# Nanobody changes at the surface of a MarR family regulator

## The starting interface

The starting design was a 114-residue nanobody (VHH) modelled against a MarR family DNA-binding transcriptional regulator from Succinivibrio. It sat on a mostly helical surface bordered by a loop.

Target sequence: MKHCIVALSSTLHRFAREFLERQLKENGLKGIVPSHGDILASLYQKQTLTMQELAGRINRTKATTTVLVDKLEKLELVSRVKSEKDSRVYLVSLTEKGKSYEQLFNQIAENMNSRVMNNLTEDEANLLENLLTRAISGFNK

Starting binder sequence: QVQLVETGGGLVQPGGSLRLSCTASGFTVSGEIMTWYRQAPGKQRELVAVIFIPGGLTNYTDSVRGRFTISRDNTKNMVYLQMNSLKPEDTAVYYCNVDFENSWGQGTQVTVSS

This is the structural model for those sequences.
């Protein structure tokens, strides 16, 4: 077993997901999964996105993204309206409640980042990220 | 069985203060995201303040920021809304809520009138 990069990356992702699920539950975010957090993170950076833009940012199908947005809308964290330019396009935006949660979600993300960095120096983390990015780009041809 | 009871509403003059209380039973307030909402006649319910689980993290809608303070007392299992510098626009029924349990109290009326 010379290089276990894919297996180790899969293991890291699985443990990170499990950690995020615990963080969400412990912070009272019942029924919220990490992919909901990914949608909210995208909207914290850009207040309004189309459903297609969200799907691309979180690397999911439009159908899966719609299910995730449905849950967030039911929790009143986001709202959905048809575009004035094209009524076949939905725009997703944060509600006032969704905006009020930004610091909590940022703290959860920081907790996960700290867990990953616990056994790495800053230089090692930067190198790992650069090398993983290069490895990933080999699949985008 | 989750129950929430709001108290402390009343009639107050502009510039005055009130403290609303929310008594919780059936759960512990320290383990939940607790929120105050308000609803004026003929208007949609709106967020007022939220208190999160970690370290007293709070947030407020812009119209009350700097005037209202949400807090909780874990020993009494209560959530408070301290309302200072009250304005006629703050007139509404105020509700305590557990955001992810869809559990509401009956509300308490706050009327700000000269």
């Amino acid at each position: 077993m010379k290089h276990c990069i894919v297996a180790l990356s899969s293991t890291l992702h699985r443990f990170a997901r499990e950690f995020l699920e615990r963080q969400l539950k412990e912070n009272g975010l019942k029924g919220i999964v990490p992919s909901h957090g990914d949608i909210l993170a995208s909207l914290y950076q850009k207040q309004t996105l189309t459903m297609q833009e969200l799907a691309g940012r979180i690397n999911r199908t439009k159908a899966t993204t719609t299910v995730l947005v449905d849950k967030l809308e039911k929790l009143e964290l986001v709202s959905r309206v048809k575009s004035e330019k094209d009524s076949r396009v939905y725009l997703v935006s944060l509600t006032e409640k969704g905006k009020s949660y930004e610091q909590l979600f940022n703290q959860i993300a920081e907790n996960m980042n700290s867990r990953v960095m616990n056994n790495l120096t800053e230089d090692e983390a930067n190198l790992l990220e650069n090398l993983l990015t290069r490895a990933i780009s080999g699949f985008n041809k | 069985q989750v129950q929430l009871v709001e108290t402390g509403g009343g009639l107050v003059q502009p510039g005055g203060s009130l403290r609303l209380s929310c008594t919780a039973s059936g759960f512990t307030v320290s383990g939940e995201i607790m929120t105050w909402y308000r609803q004026a006649p003929g208007k949609q319910r709106e967020l007022v303040a939220v208190i999160f689980i970690p370290g007293g993290l709070t947030n407020y809608t812009d119209s009350v920021r700097g005037r209202f303070t949400i807090s909780r007392d874990n020993t009494k299992n209560m959530v408070y809304l301290q309302m200072n510098s009250l304005k006629p626009e703050d007139t509404a029924v105020y509700y305590c809520n557990v955001d992810f349990e869809n559990s509401w109290g009956q509300g308490t009326q706050v009327t700000v009138s000269s």

All structures and outcomes here reflect computational predictions, not laboratory measurements. Residues are numbered sequentially along each chain, without an antibody numbering scheme.

All three binding loops (CDRs) reached the target. In CDR1, binder E32 formed a salt bridge with target K30, and I33 lay against target L29 and Y101. CDR2 spanned target N27 and the helix running through S100 to Q107. CDR3 placed F100 in a largely hydrophobic patch, flanked by salt bridges from binder D99 and E101 to target K97 and K30, respectively. Framework R45 paired with target E76.

## Contacts along the target helices

The first mutant, D99→N, changed a binder aspartate that formed a salt bridge with target K97 and a hydrogen bond to target Y101. The predicted verdict was greatly reduced binding, and no reliable pose emerged. Asparagine removes the charge and replaces a hydrogen-bond acceptor with a donor, which may have upset this polar cluster.

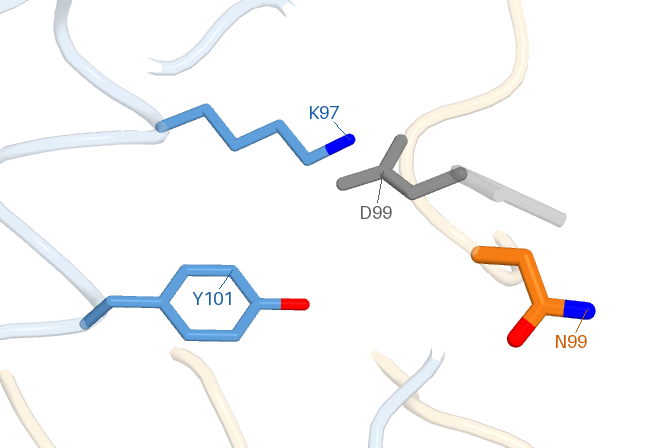
Binder D99→N is shown with the old side chain in gray, the new one in orange, and target K97 and Y101 in blue. Throughout, dashed lines are the polar contacts of just the one model drawn; some don't hold up in repeat predictions, and the text doesn't count them.

F52→M replaced the CDR2 ring that rested on target Y101 and L104. It amounted to a large loss in modelled binding. The binder could not be placed with confidence, perhaps because a flexible chain cannot supply a flat packing face.

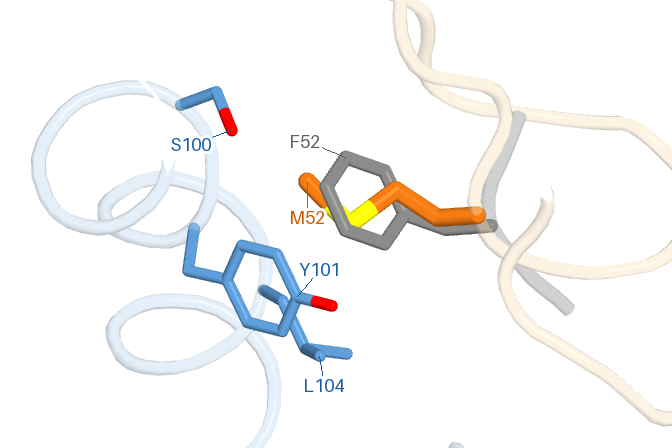
Binder F52→M is shown beside target S100, Y101 and L104.

L57→M altered a CDR2 leucine touching target Q103 and L104. Judged against the starting design, it made little difference to predicted binding and was not kept. Methionine touched the same residues, suggesting some freedom in side-chain shape here.

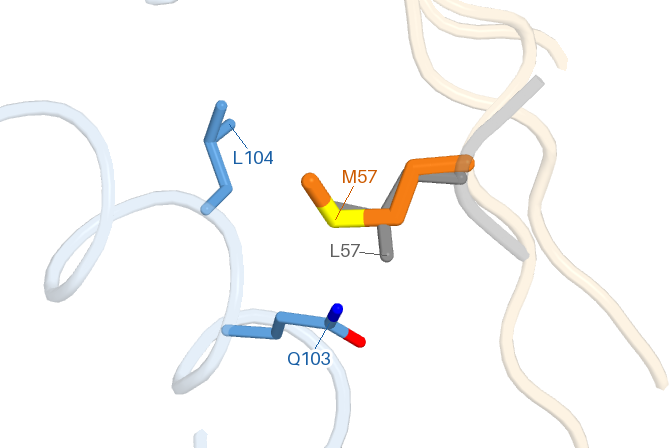
Binder L57→M is shown with target Q103 and L104.

P54→H replaced a CDR2 proline lying against target N27, L104 and Q107. This mutant was expected to bind more tightly and became the best design so far. Histidine hydrogen-bonded to the backbone of target E26, and binder I33 gained contact with target G28. The new bond plausibly outweighed the lost proline packing.

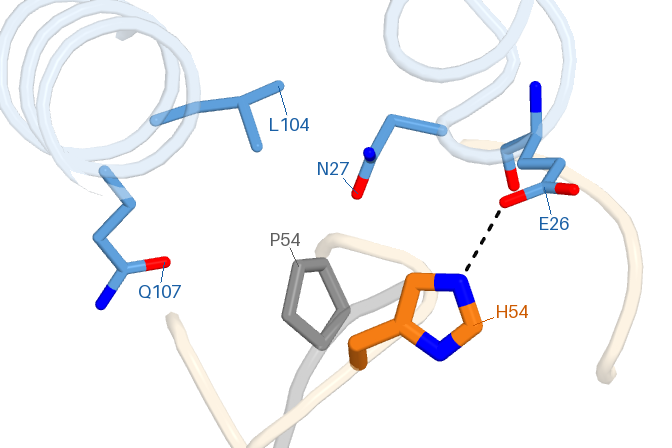
Binder P54→H is shown among target E26, N27, L104 and Q107.

I53→L/N59→D changed two CDR2 residues: I53 touched target N27, while N59 lay against target S100 and hydrogen-bonded to its backbone. The computed verdict was much weaker binding than the best design so far. No dependable pose remained, and the loss could not be assigned to either change alone.

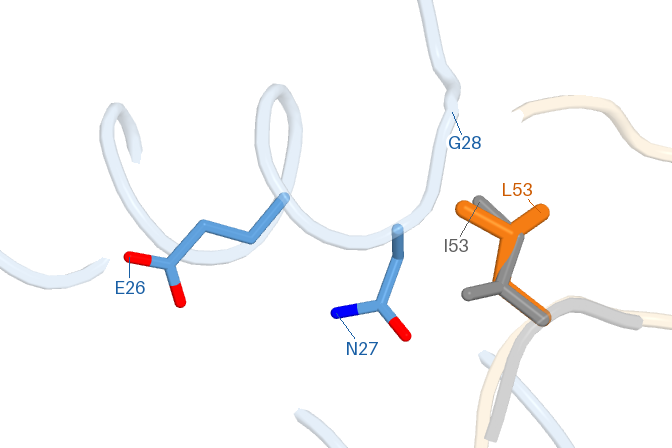
Binder I53→L is shown near target E26, N27 and G28.

I53→H changed only the isoleucine beside target N27. It registered as a large predicted loss, again without a trustworthy pose. The compact, branched shape of isoleucine may have suited the space next to the target loop.

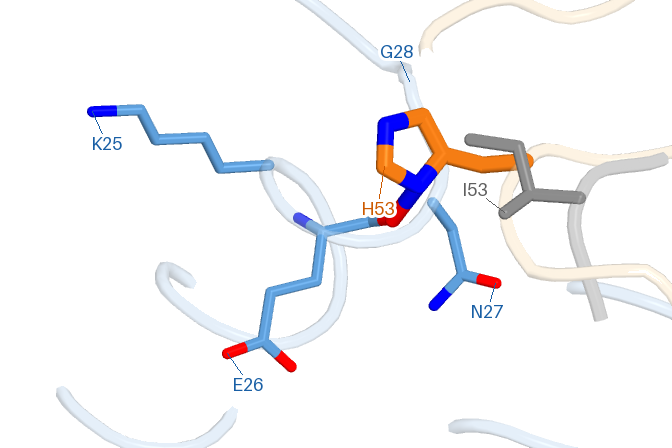
Binder I53→H is shown with target K25, E26, N27 and G28.

N59→S shortened the binder side chain bonded to the backbone of target S100. Relative to the best design so far, it improved predicted binding and was carried forward with H54. Serine still touched S100, but the hydrogen bond disappeared, as did the contact between binder I33 and target G28. The contacts did not explain the gain.

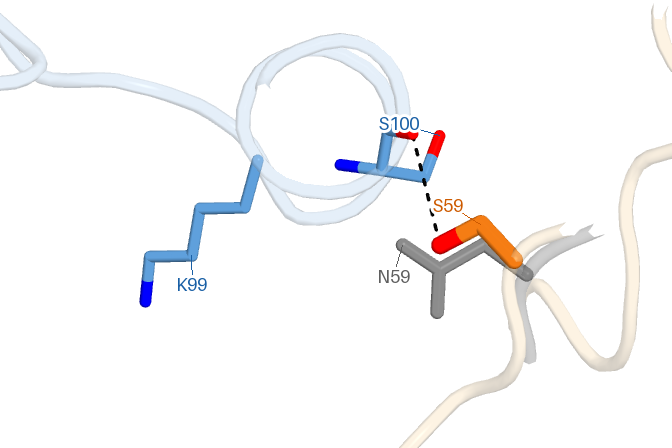
Binder N59→S is shown beside target K99 and S100.

## The loop lysine, target K30

E32→P replaced the CDR1 glutamate paired with target K30. The mutant was expected to bind far less tightly than the best design so far. Proline made no consistent target contact, and binder H54 lost its bond to target E26. Besides removing a charge, proline may have distorted the loop and shifted neighbouring CDR2.

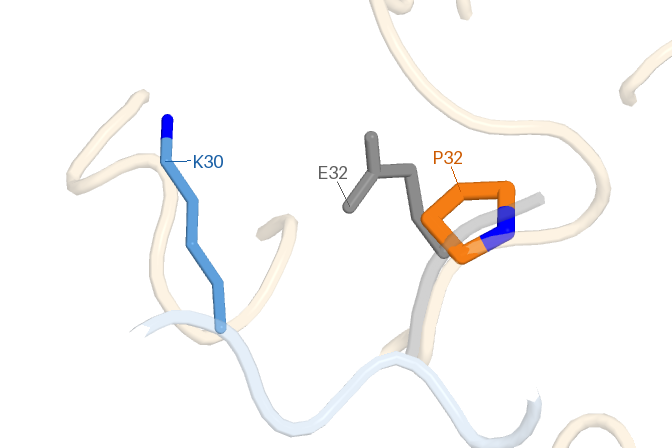
Binder E32→P is shown with target K30.

E101→R reversed the charge of the CDR3 residue paired with the same lysine. The verdict was essentially unchanged predicted binding, and E101 stayed. Arginine sat near target K30 despite their like charges, suggesting that this second salt bridge contributed little.

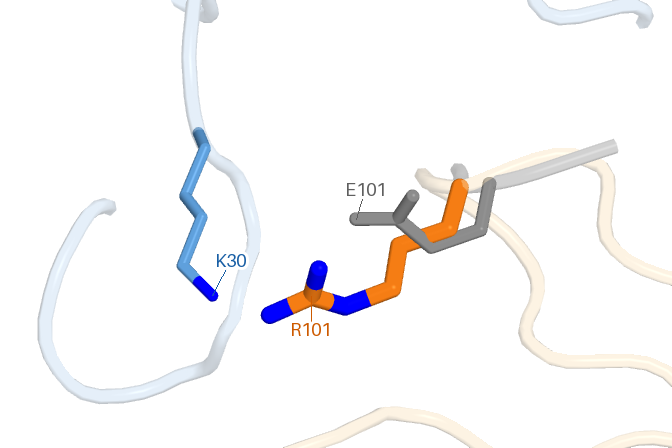
Binder E101→R is shown near target K30.

## The surface around target Y101

I33→M changed the CDR1 isoleucine resting on target Y101. It proved a heavy loss for modelled binding and left the pose uncertain. A longer, unbranched chain may have fitted poorly against the ring.

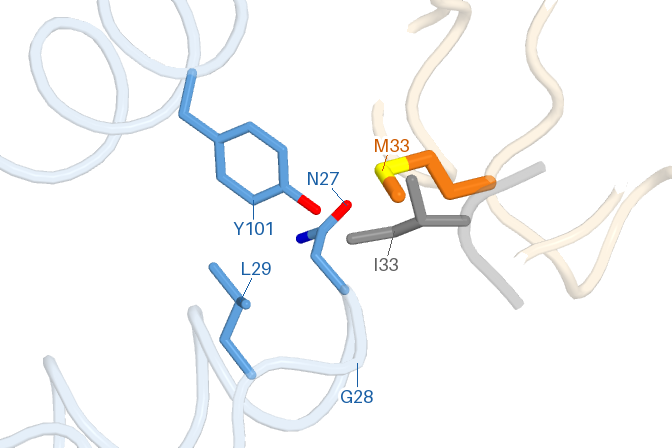
Binder I33→M is shown with target N27, G28, L29 and Y101.

F52→R put arginine in place of the binder ring contacting target Y101 and L104. Against the best design so far, it sharply diminished predicted binding. No convincing pose was found, consistent with the cost of burying a charge against nonpolar side chains.

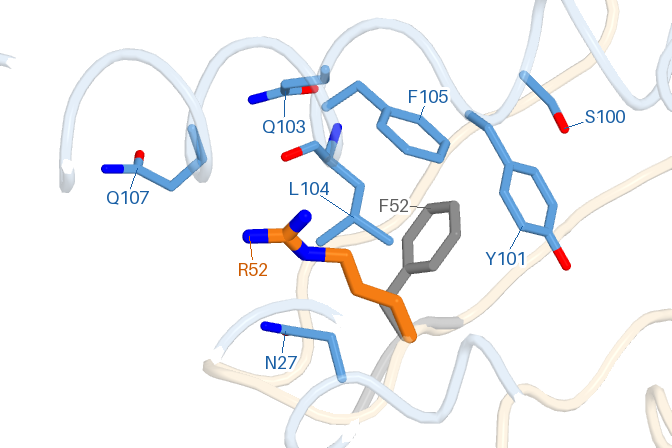
Binder F52→R is overlaid on the earlier design's pose, near target N27, Y101, L104 and Q107.

D99→Y placed an aromatic ring at the binder position linking target K97 and Y101. The mutant was expected to bind much more weakly. Its placement was unresolved, and tyrosine may simply have been too bulky for the site.

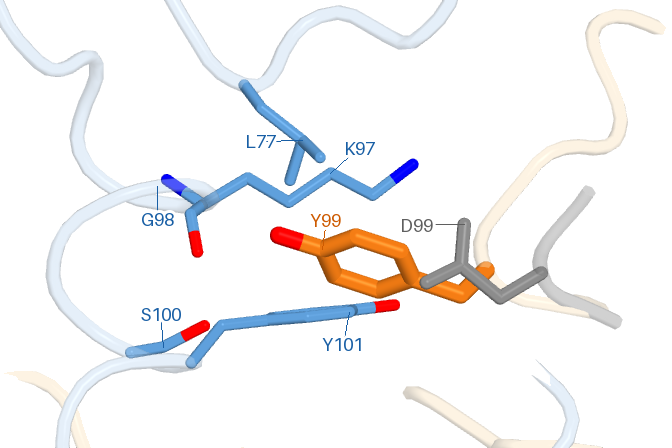
Binder D99→Y is overlaid on the earlier design's pose, near target L77, K97, S100 and Y101.

I33→Y enlarged the binder side chain touching target Y101. The computed verdict was severely reduced binding, with no reliable pose. Crowding between that tyrosine and the target loop was a possible cause.

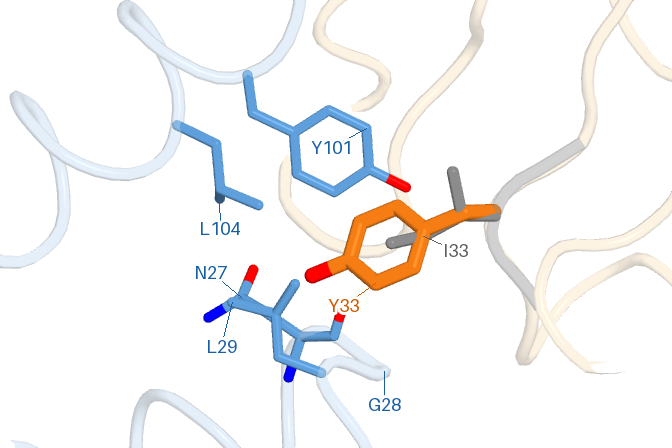
Binder I33→Y is overlaid on the earlier design's pose, near target N27, L29, Y101 and L104.

F52→L offered a branched aliphatic side chain in place of the ring on target Y101 and L104. This was a major predicted loss, and the binder had no well-defined position. Together with the methionine result, it suggested that hydrophobicity alone could not replace phenylalanine's shape.

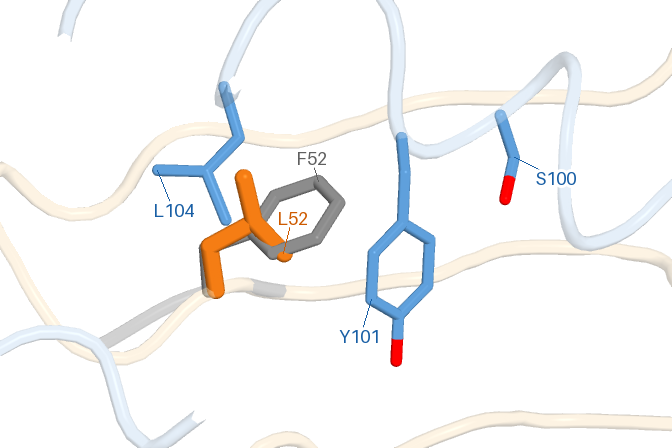
Binder F52→L is overlaid on the earlier design's pose, near target S100, Y101 and L104.

I33→V removed one carbon from the CDR1 residue against target Y101. Compared with the best design so far, it lowered predicted binding, though less severely than methionine or tyrosine had. Valine only grazed target N27 and Y101, apparently preserving the branching but lacking the reach.

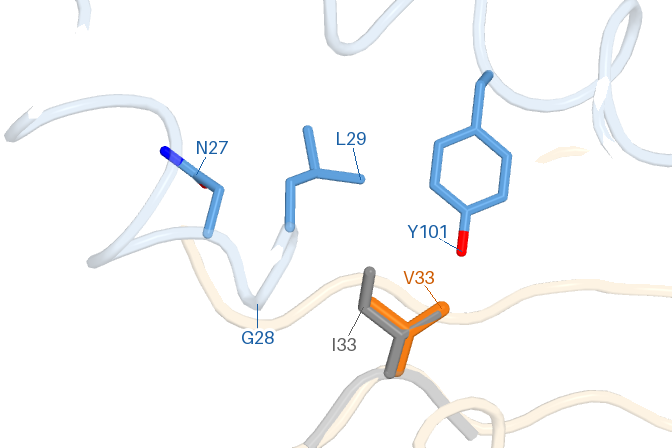
Binder I33→V is shown with target N27, G28, L29 and Y101.

## The CDR3 site between target L29 and K97

D99→R reversed the charge of the binder residue bonded to target K97 and Y101. The mutant was expected to bind far less tightly. Arginine found no stable partner, and binder E32, I33 and H54 lost their respective contacts with target K30, Y101 and E26. Framework L47 met target E96, binder E46 came near that same like-charged residue, and binder I53 gained a backbone hydrogen bond to target N27. Bulk and repulsion from K97 probably displaced the binder.

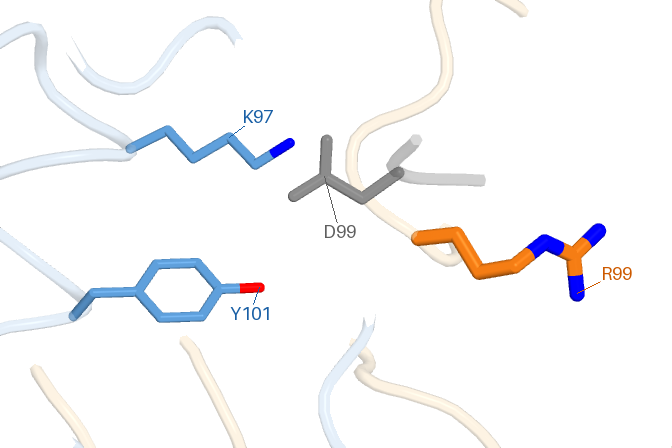
Binder D99→R is shown beside target K97 and Y101.

F100→S removed the binder ring nestled among target L29, I32, L75 and Y101. The predicted verdict was roughly unchanged binding, and the change was not retained. Serine made no lasting contact, binder E101 lost its salt bridge to target K30, and framework L47 gained contact with target S100. That contact may have compensated, or the ring may have contributed less than its packing suggested.

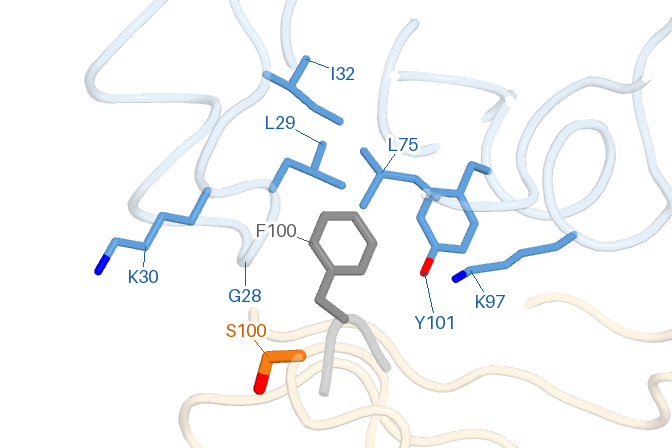
Binder F100→S is shown among target L29, K30, I32, L75 and Y101.

D99→S/F100→M changed both the aspartate bonded to target K97 and Y101 and the adjacent ring in the hydrophobic patch. The pair was a gain for modelled binding over the best design so far, and both changes were kept. Binder S99 hydrogen-bonded to target Y101 and, through its backbone, to target K97. Binder M100 lay against target L29, K30, L75 and Y101. A small polar residue beside a flexible hydrophobic one may have fitted well enough to make the salt bridge unnecessary, although neither change was tested alone.

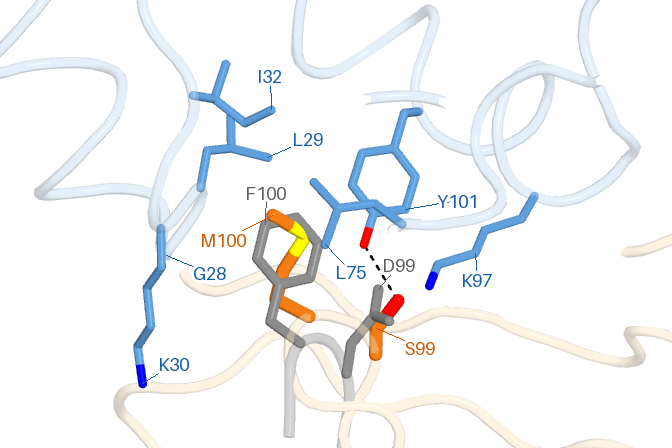
Binder D99→S/F100→M is shown with target L29, K30, L75, K97 and Y101.

## The complete interface

The best design overall carried P54→H/N59→S/D99→S/F100→M. Its predicted binding was far better than that of the starting design, and its interface was modelled with confidence.

Final binder sequence: QVQLVETGGGLVQPGGSLRLSCTASGFTVSGEIMTWYRQAPGKQRELVAVIFIHGGLTSYTDSVRGRFTISRDNTKNMVYLQMNSLKPEDTAVYYCNVSMENSWGQGTQVTVSS

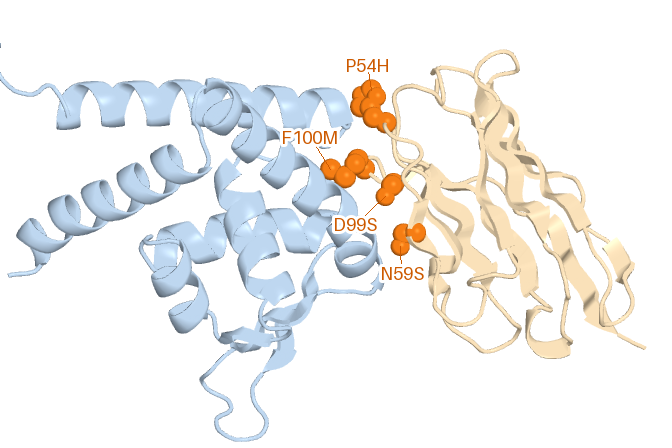
The final complex is shown with the target in pale blue, the binder in pale orange, and side chains that differ from the start as orange spheres.

The predictions favored closely fitted hydrophobic packing around target Y101 and L104, supplied by binder F52 and I33. Every replacement tried at those positions lowered predicted binding. Around this core they favored isoleucine at binder 53 against target N27, histidine at 54 reaching the backbone of target E26, serine at 59 against target S100, and glutamate at 32 paired with target K30. In CDR3, the preferred combination was a small hydrogen-bonding serine at 99 with methionine at 100.

Binder positions 57, 100 and 101 appeared more permissive, accepting methionine, serine and arginine, respectively. The predictions argued against removing the ring at binder 52, reshaping the isoleucines at 33 or 53, introducing proline at 32, or placing asparagine, tyrosine or arginine at 99.